# A minibinder against the sheet and flanking loops of an SseB N-terminal domain protein

A phenylalanine stood out from the target's β-sheet, offering its ring to a helix laid across the strands, with acidic side chains and a partly hydrophobic patch nearby. The target was an SseB protein N-terminal domain-containing protein from Actinomycetes, and the binder was a 90-residue minibinder.

Target sequence: MSYSLGFYRFLDGEPAKPDMDVVRAVLSPCDAAPEKAAEDDTEFWIRAADGSEAEVFVFDSGIGVERPQAGDVWKIIIDLADRLGAGIVIPDGTLLCREDMRGHLPEGLEIDAVFVPEITLEVFERVAGPFSPPLT

Starting binder: MAEEKKLTARKKLLHLMLSPGFARNVRIMMRIGGYKSIEEFKNDPAYQEAVEIKNEFVERFENGEITAVEAREGFDERMEELIEEYKKKQ

Computed backbone of the complex, before any changes:
């Protein structure tokens, strides 16, 4: 399955531009193709210690994660979302977000949200369930 | 009023779900077309076509015609077709 995630931090009901200091801090150490990121630091091909990879790209209102391989790269991806304070839009239409995002979501979207105190891989696996690729 | 808010939220959720794929595919076409920025690419008719594809699937989801998974899969397929057509025109 071609698997894609969206990470969004909301401010006053609207997606906000990602905190690039956090993005660089998490992703730059594991960027396997730094020349592809070029000068604007918006595209990262990340590789974890076990060789698992994912493509991460930044756009105006969020972050996309494409085709994450099973393995330790999932720890990096989920840590990124948590450190950004971002909610994760799962391909089945579920929004997984931290409790402190409550009140910041677009009006009405809280009905479809799963709120947790911290976004962890264990939490993601539980929430994403049938629509999650193998994580390990 | 409550019904209208639920429809607006469902529409916004689908837009958020499709936005990573939209952004990635638009960036691909921008590069194929030789544009230096997304701002420039927005003047290309292919950009508006991509917008229309995304809106089509959001609307079908909102109308209950397709599920979120079906919308995502259909959107991805149509965007792949658009990119292939765009390559041929360059």

All structures and binding changes described here were computational predictions, not experimental observations.

Binder helix 1 made most of the starting interface. Its Ser19, Pro20 and Ala23 surrounded that phenylalanine, target Phe59, while its Leu13, Leu16 and Met17 covered the patch around target Tyr8, Val89 and Leu109. Its arginines farther along paired with target glutamates, and helix 4 touched the loop at target Asp92. Each step mutated the best binder so far, called the parent, and was compared with it.

## The middle of helix 1 and its surroundings

Step 1 combined Leu16Ile, Met17Tyr and Arg72Lys, and the result was expected to be a much weaker binder. The isoleucine still lay against target Tyr8 and Phe10, the tyrosine took over methionine's contacts with target Val89 and Pro91, and the lysine on helix 4 added a hydrogen bond to target Ser4. These largely preserved contacts did not explain the loss.

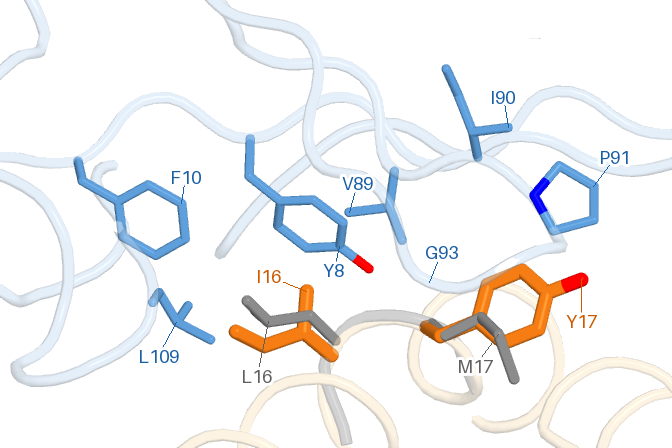
Leu16Ile and Met17Tyr near target Tyr8, Phe10, Val89 and Pro91, with old side chains gray, new ones orange and target residues blue. Throughout, dashed lines are the polar contacts of just the one model drawn; only those that persist from model to model count as bonds in the text.

Met1Pro, in step 2, left the expected binding about the same. Neither side chain made lasting contact with the target from the binder's N-terminal loop, which probably accounted for the indifference, although binder Glu73 did pick up a contact with the target's own Met1. The mutation was not kept.

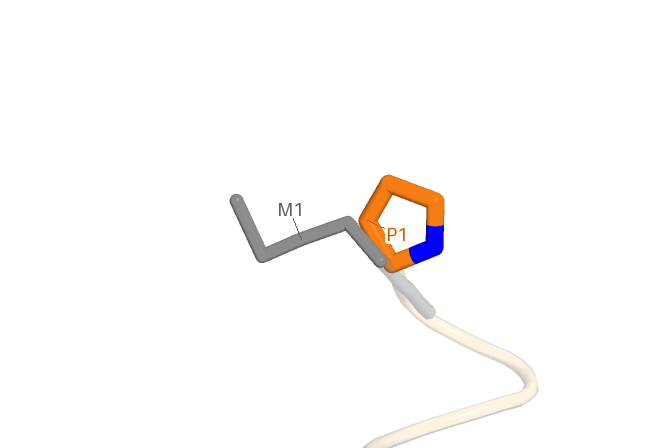
Met1Pro, with no target residue near enough to be drawn.

Step 3 introduced Leu13Glu, Met17Asn and Pro20Gln, giving what was expected to be a far weaker binder. The variant could not be placed reliably on the target. The original side chains had covered target Leu109, Val89, Pro91 and Phe59, so making them all polar or charged plausibly removed the hydrophobic face that seated the helix.

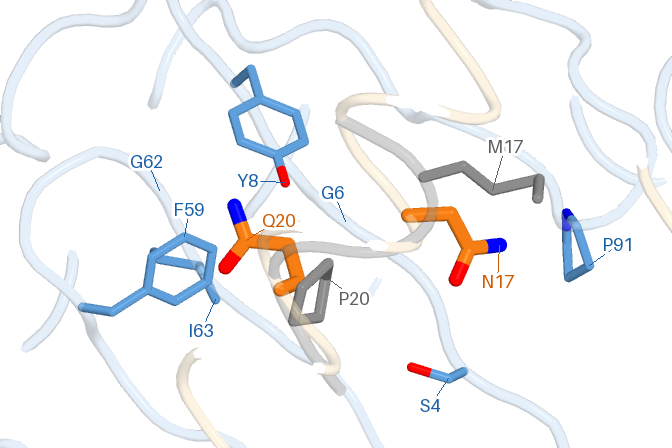
Pro20Gln and Met17Asn, with the variant laid onto the parent's pose, near target Tyr8, Phe59 and Pro91.

In step 4, Leu16Ile alone was expected to make a much weaker binder. Like leucine, isoleucine touched target Tyr8 and Phe10 and kept a backbone hydrogen bond to Tyr8, so the contacts offered no clear cause. Isoleucine branches closer to the backbone and may have fitted poorly with the helix in this pose. This mutation could have been enough to account for step 1.

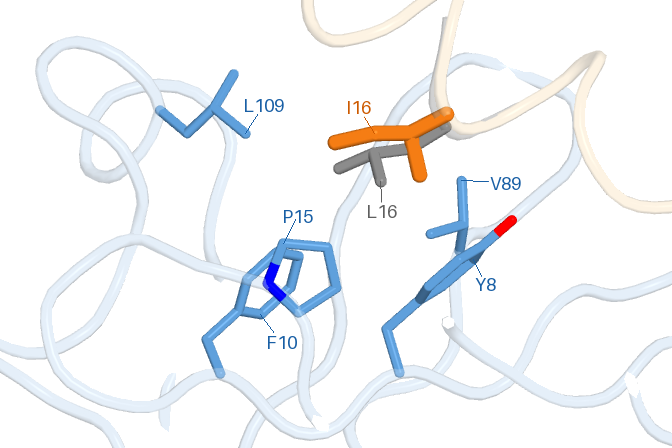
Leu16Ile beside target Tyr8, Phe10 and Pro15.

With Leu13Tyr, Arg31Leu and Arg72Glu, the step 5 variant was expected to be a weaker binder. The tyrosine left target Leu109 and Asp112 and hydrogen-bonded to the backbone of target Ile90, Pro91 and Gly93, while the glutamate bonded to target Ser4. Binder Leu31 lost the arginine's salt bridge to target Glu43. The new hydrogen bonds apparently did not repay what was given up.

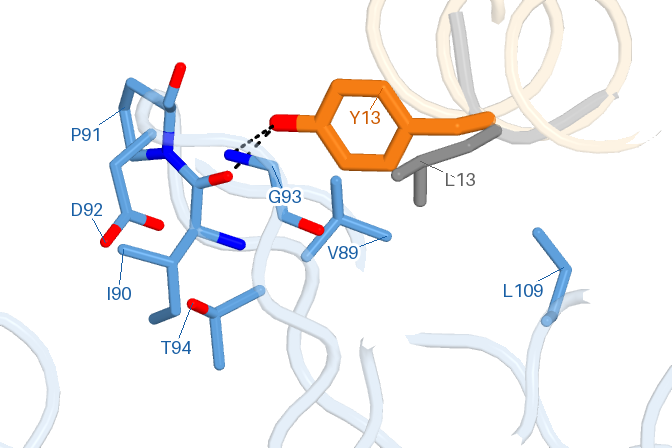
Leu13Tyr among target Val89, Ile90, Pro91 and Gly93.

Step 6 tried Ala9Ser, Arg31His and Arg72Ile, and a weaker binder was again expected. Serine rested on target Gly108 as alanine had, and isoleucine only grazed target Pro91. Histidine reached target Glu43 with a hydrogen bond in place of the salt bridge, and binder Pro20 slipped off target Phe59. Either change could have mattered.

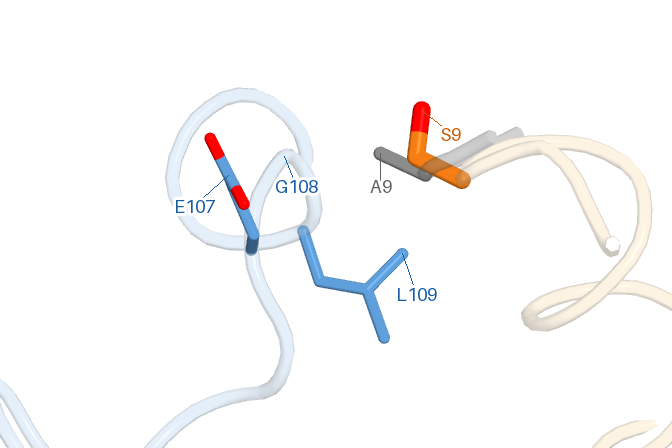
Ala9Ser next to target Glu107, Gly108 and Leu109.

Leu13Ile, in step 7, was expected to bind about as well as the parent. The side chain traded target Leu109 and Asp112 for Val89 while staying on Gly93, and binder Lys12 took up the contact with Leu109. The patch seemed to accept either aliphatic shape here. The starting design remained the parent.

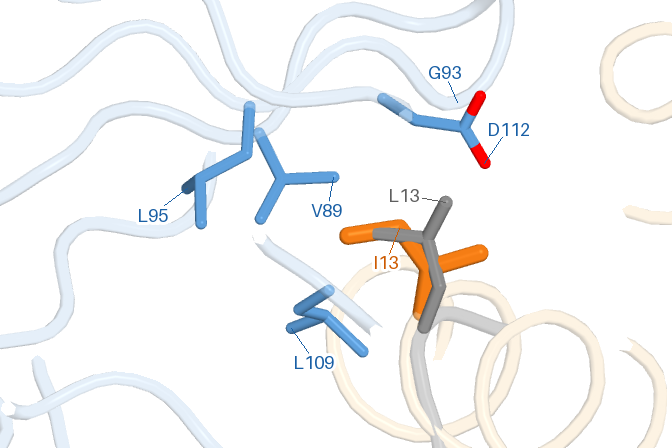
Leu13Ile near target Val89, Gly93, Leu109 and Asp112.

## The aromatic strand and its acidic rim

Step 8 brought together Met17Leu, Pro20Phe and Arg31His, and was expected to yield a far weaker binder. No trustworthy bound arrangement emerged. Binder Pro20 had sat against target Phe59 and Gly64, where a large ring may have had no room, but its effect could not be separated from those of the other mutations.

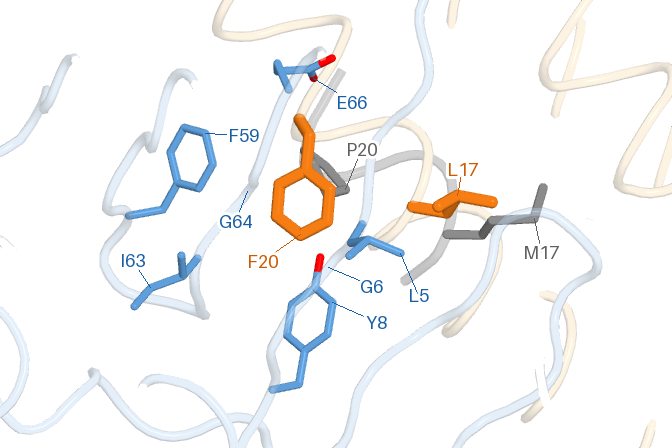
Pro20Phe and Met17Leu near target Tyr8, Phe59 and Gly64.

After Ser19Tyr, Arg24Phe and Arg27Glu in step 9, expected binding was essentially unchanged. The tyrosine stayed on target Phe59, and the phenylalanine on target Phe57 and Glu66. Salt bridges to target Glu55 and Glu43 disappeared, and binder Glu27 faced the like charge of Glu43. Aromatic packing, and relief of the repulsion between binder Arg24 and target Arg67, may have offset those costs. The parent was retained.

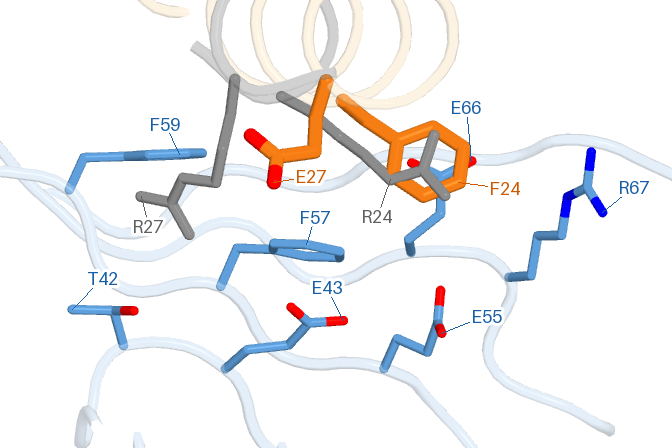
Arg24Phe and Arg27Glu facing target Glu43, Glu55, Phe57 and Arg67.

Step 10 made Met17Pro, Arg24Lys and Ala68Met, a combination expected to be a much weaker binder. Proline held target Val89 but lost Pro91, lysine lacked the arginine's salt bridge to target Glu55, and methionine reached target Asp92. Proline cannot donate a backbone hydrogen bond, so distortion of helix 1 at position 17 was one plausible cause.

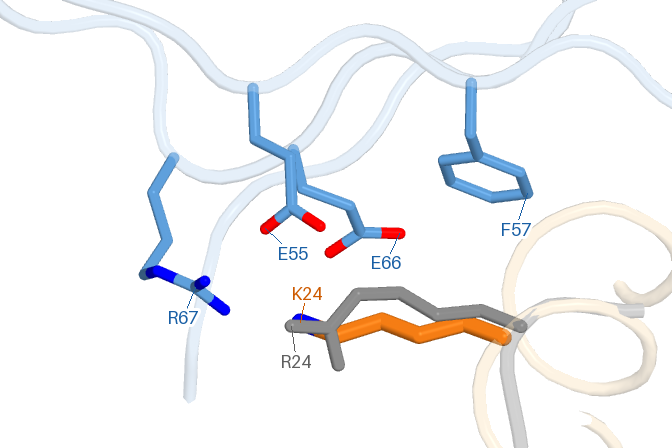
Arg24Lys beside target Glu55, Phe57, Glu66 and Arg67.

Step 11 made Leu16Ile, Pro20Asp and Arg24Lys, and this variant was expected to be a stronger binder. The pose shifted. Binder Asp20 stayed against target Phe59 and hydrogen-bonded to target Tyr8 and Ser61, which proline's side chain could not do. Binder Lys24 lay across target Phe57 and Phe59 and paired with Glu66 instead of Glu55, no longer close to Arg67. Binder Ile16 now touched target Tyr8 and Pro15 without its backbone hydrogen bond, and binder Arg10 gained a salt bridge to target Asp112.

All three mutations were carried forward, including the isoleucine that had been so costly alone. The new pose probably changed what that position could accept, although no single mutation could be credited with the gain.

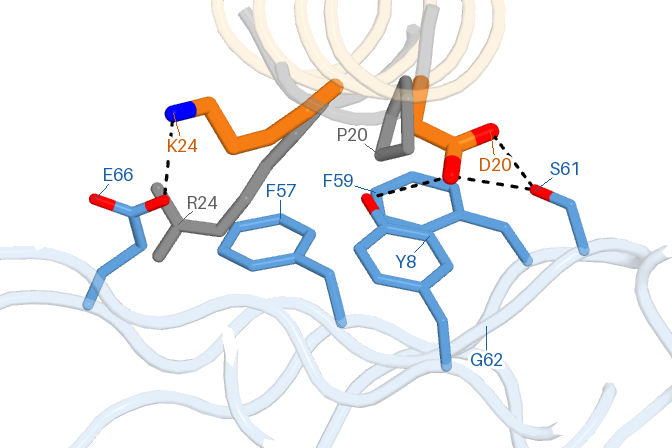
Pro20Asp and Arg24Lys, with the old binder laid onto the new pose, near target Tyr8, Phe59, Ser61 and Glu66.

## Helix 4 and the start of helix 1

Ala68Phe, the only mutation in step 12, was expected to give a stronger binder. Alanine had made no stable contact from helix 4, whereas the ring reached target Val89, Asp92 and Gly93. Binder Arg10 also gained hydrogen bonds to the backbone of target Asp92 and Gly93. The larger side chain most likely filled a gap beside this loop, and the variant became the parent.

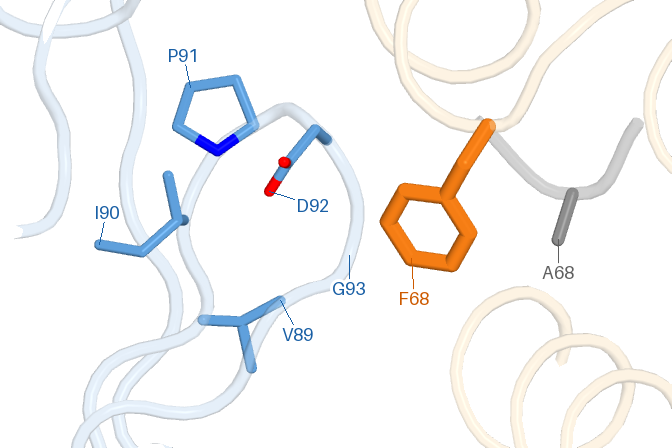
Ala68Phe against target Val89, Asp92 and Gly93.

For step 13, with Lys6Glu, Leu13Met and Lys24Leu, the expectation was a weaker binder. Glutamate put a negative charge beside target Asp112, and leucine kept target Phe57 and Phe59 but gave up the salt bridge to Glu66. Methionine left target Leu109 and reached Tyr8 and Phe10. Removing positive charge opposite an acidic surface was a reasonable explanation, though the methionine may have contributed.

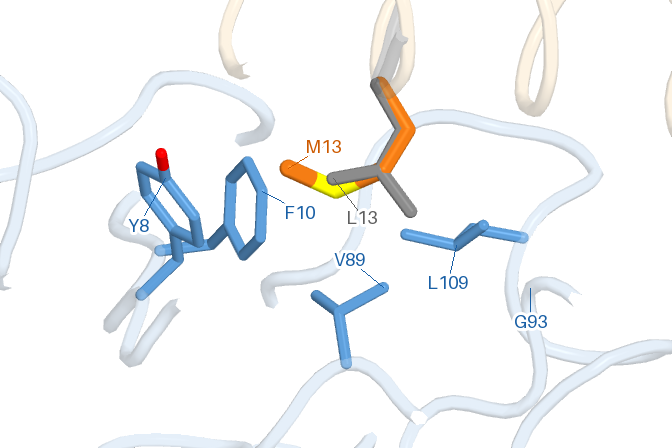
Leu13Met among target Tyr8, Phe10, Val89 and Leu109.

Lys6Arg, Met17Leu and Ala23Glu followed in step 14 and were expected to make a stronger binder. Arginine kept lysine's contact with target Ile111 and added a salt bridge to Asp112. Leucine preserved the packing against target Tyr8 and Val89, and glutamate reached target Phe59, which alanine had not steadily touched in this pose. Better charge pairing and wider coverage could both have helped, and the whole set passed into the parent.

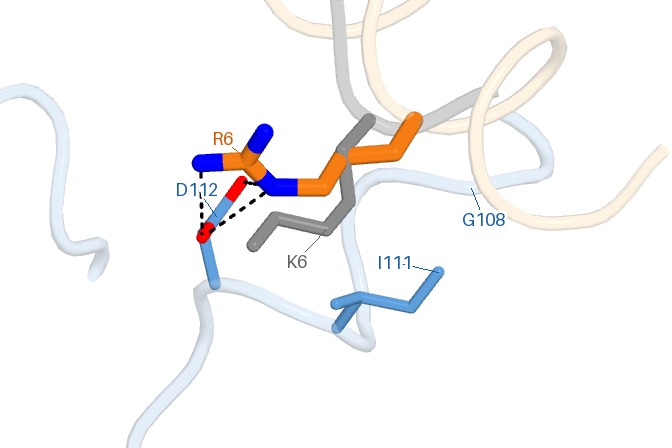
Lys6Arg beside target Gly108, Ile111 and Asp112.

## The charged side chains around the central patch

Step 15 combined Leu17Tyr, Arg27Ile and Arg72Asp, and was expected to produce a weaker binder. Tyrosine left target Val89 and hydrogen-bonded to target Ser4. Isoleucine lost the arginine's salt bridge to target Glu43, its packing on Phe59 and its bonds to the backbone of Thr42 and Val58. Aspartate likewise lost the bonds to the backbone of target Val89 and Ile90. The shorter replacements seemed to lack arginine's reach and its ability to donate hydrogen bonds.

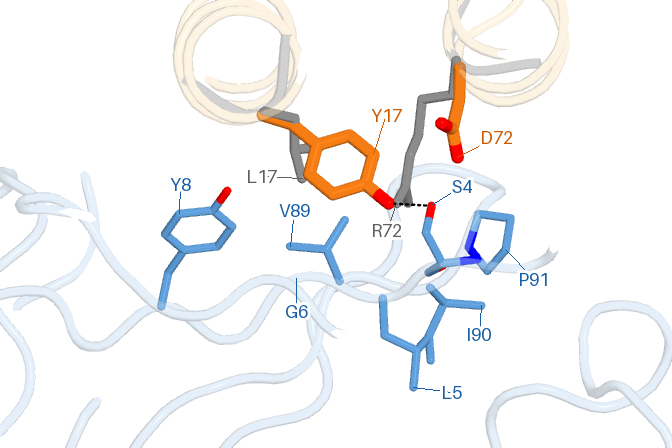
Leu17Tyr and Arg72Asp near target Ser4, Tyr8, Val89 and Ile90.

Glu23Asp, in step 16, was expected to be neither a stronger nor a weaker binder. Both acids leaned on target Phe59, suggesting that this contact did not depend on glutamate's extra length. The parent kept Glu23.

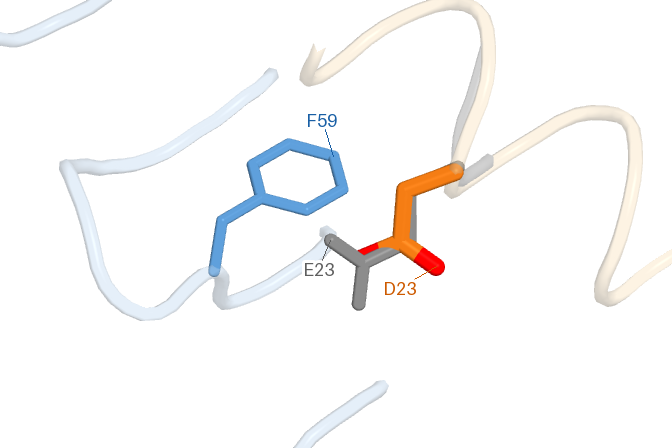
Glu23Asp next to target Phe59.

Step 17 introduced Lys5Ala, Leu13Lys and Arg72Leu, and a far weaker binder was expected. Alanine lost the salt bridge to target Glu107, leucine lost the bonds to the backbone of target Val89 and Ile90, and binder Lys12 let go of target Gly13 and Glu14. The new Lys13 did pair with target Asp112, but a charge against target Val89 and Leu109 may have been costly to bury.

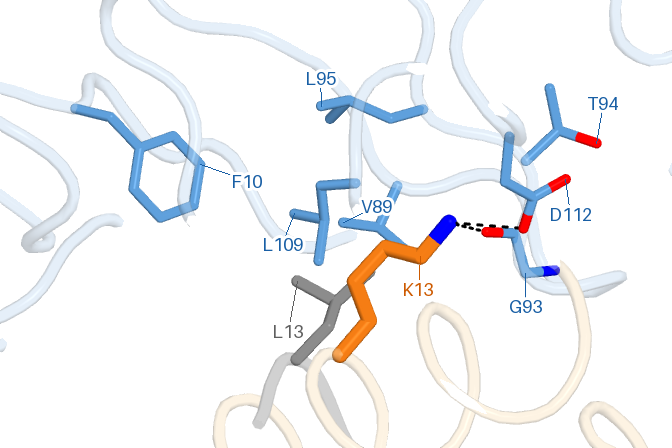
Leu13Lys among target Val89, Gly93, Leu109 and Asp112.

With Lys24Arg in step 18, expected binding stayed level. Arginine reproduced lysine's packing on target Phe57 and Phe59 and its salt bridge to Glu66, so either long, positive side chain appeared to serve. Lysine was retained.

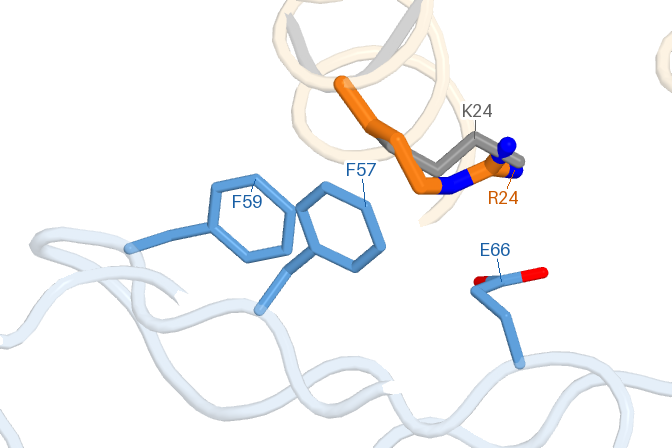
Lys24Arg against target Phe57, Phe59 and Glu66.

## The whole interface

The best design came from step 14 and was expected to be a far stronger binder than the start, with a confidently predicted interface. It carried Lys6Arg, Leu16Ile, Met17Leu, Pro20Asp, Ala23Glu, Arg24Lys and Ala68Phe.

Final binder: MAEEKRLTARKKLLHILLSDGFEKNVRIMMRIGGYKSIEEFKNDPAYQEAVEIKNEFVERFENGEITFVEAREGFDERMEELIEEYKKKQ

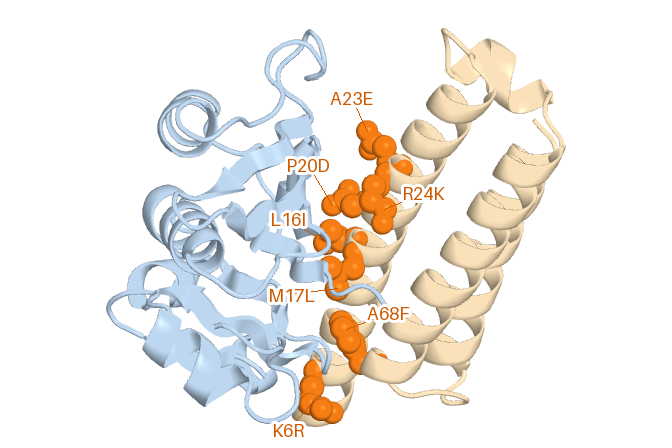
The whole final complex, with the target pale blue, the binder pale orange and side chains that differ from the start as orange spheres.

The predictions favored a first helix with an aliphatic middle: binder Leu13, Ile16 and Leu17 over target Tyr8, Phe10 and Val89. Beside these, they favored aspartate at binder position 20, bonded to target Tyr8 and Ser61, together with lysine or arginine at 24, crossing the target's phenylalanines to Glu66. Either acid served at binder position 23. On helix 4, phenylalanine at 68 was the only gain traced to a single mutation.

Around that center, the favored side chains were long and positive. Binder Lys5 met target Glu107, binder Arg6 and Arg10 met target Asp112, binder Lys12 met target Glu14, and binder Arg27 and Arg31 met target Glu43. Binder Arg72 held the target backbone at Val89 and Ile90.

The predictions argued against isoleucine at binder position 16 without the accompanying mutations at 20 and 24. Less firmly, because the mutations came in groups, they disfavored a charge at binder position 13, proline, asparagine or tyrosine at 17, a bulky ring at 20, an acid at 6, and the loss of arginine at 31 or 72.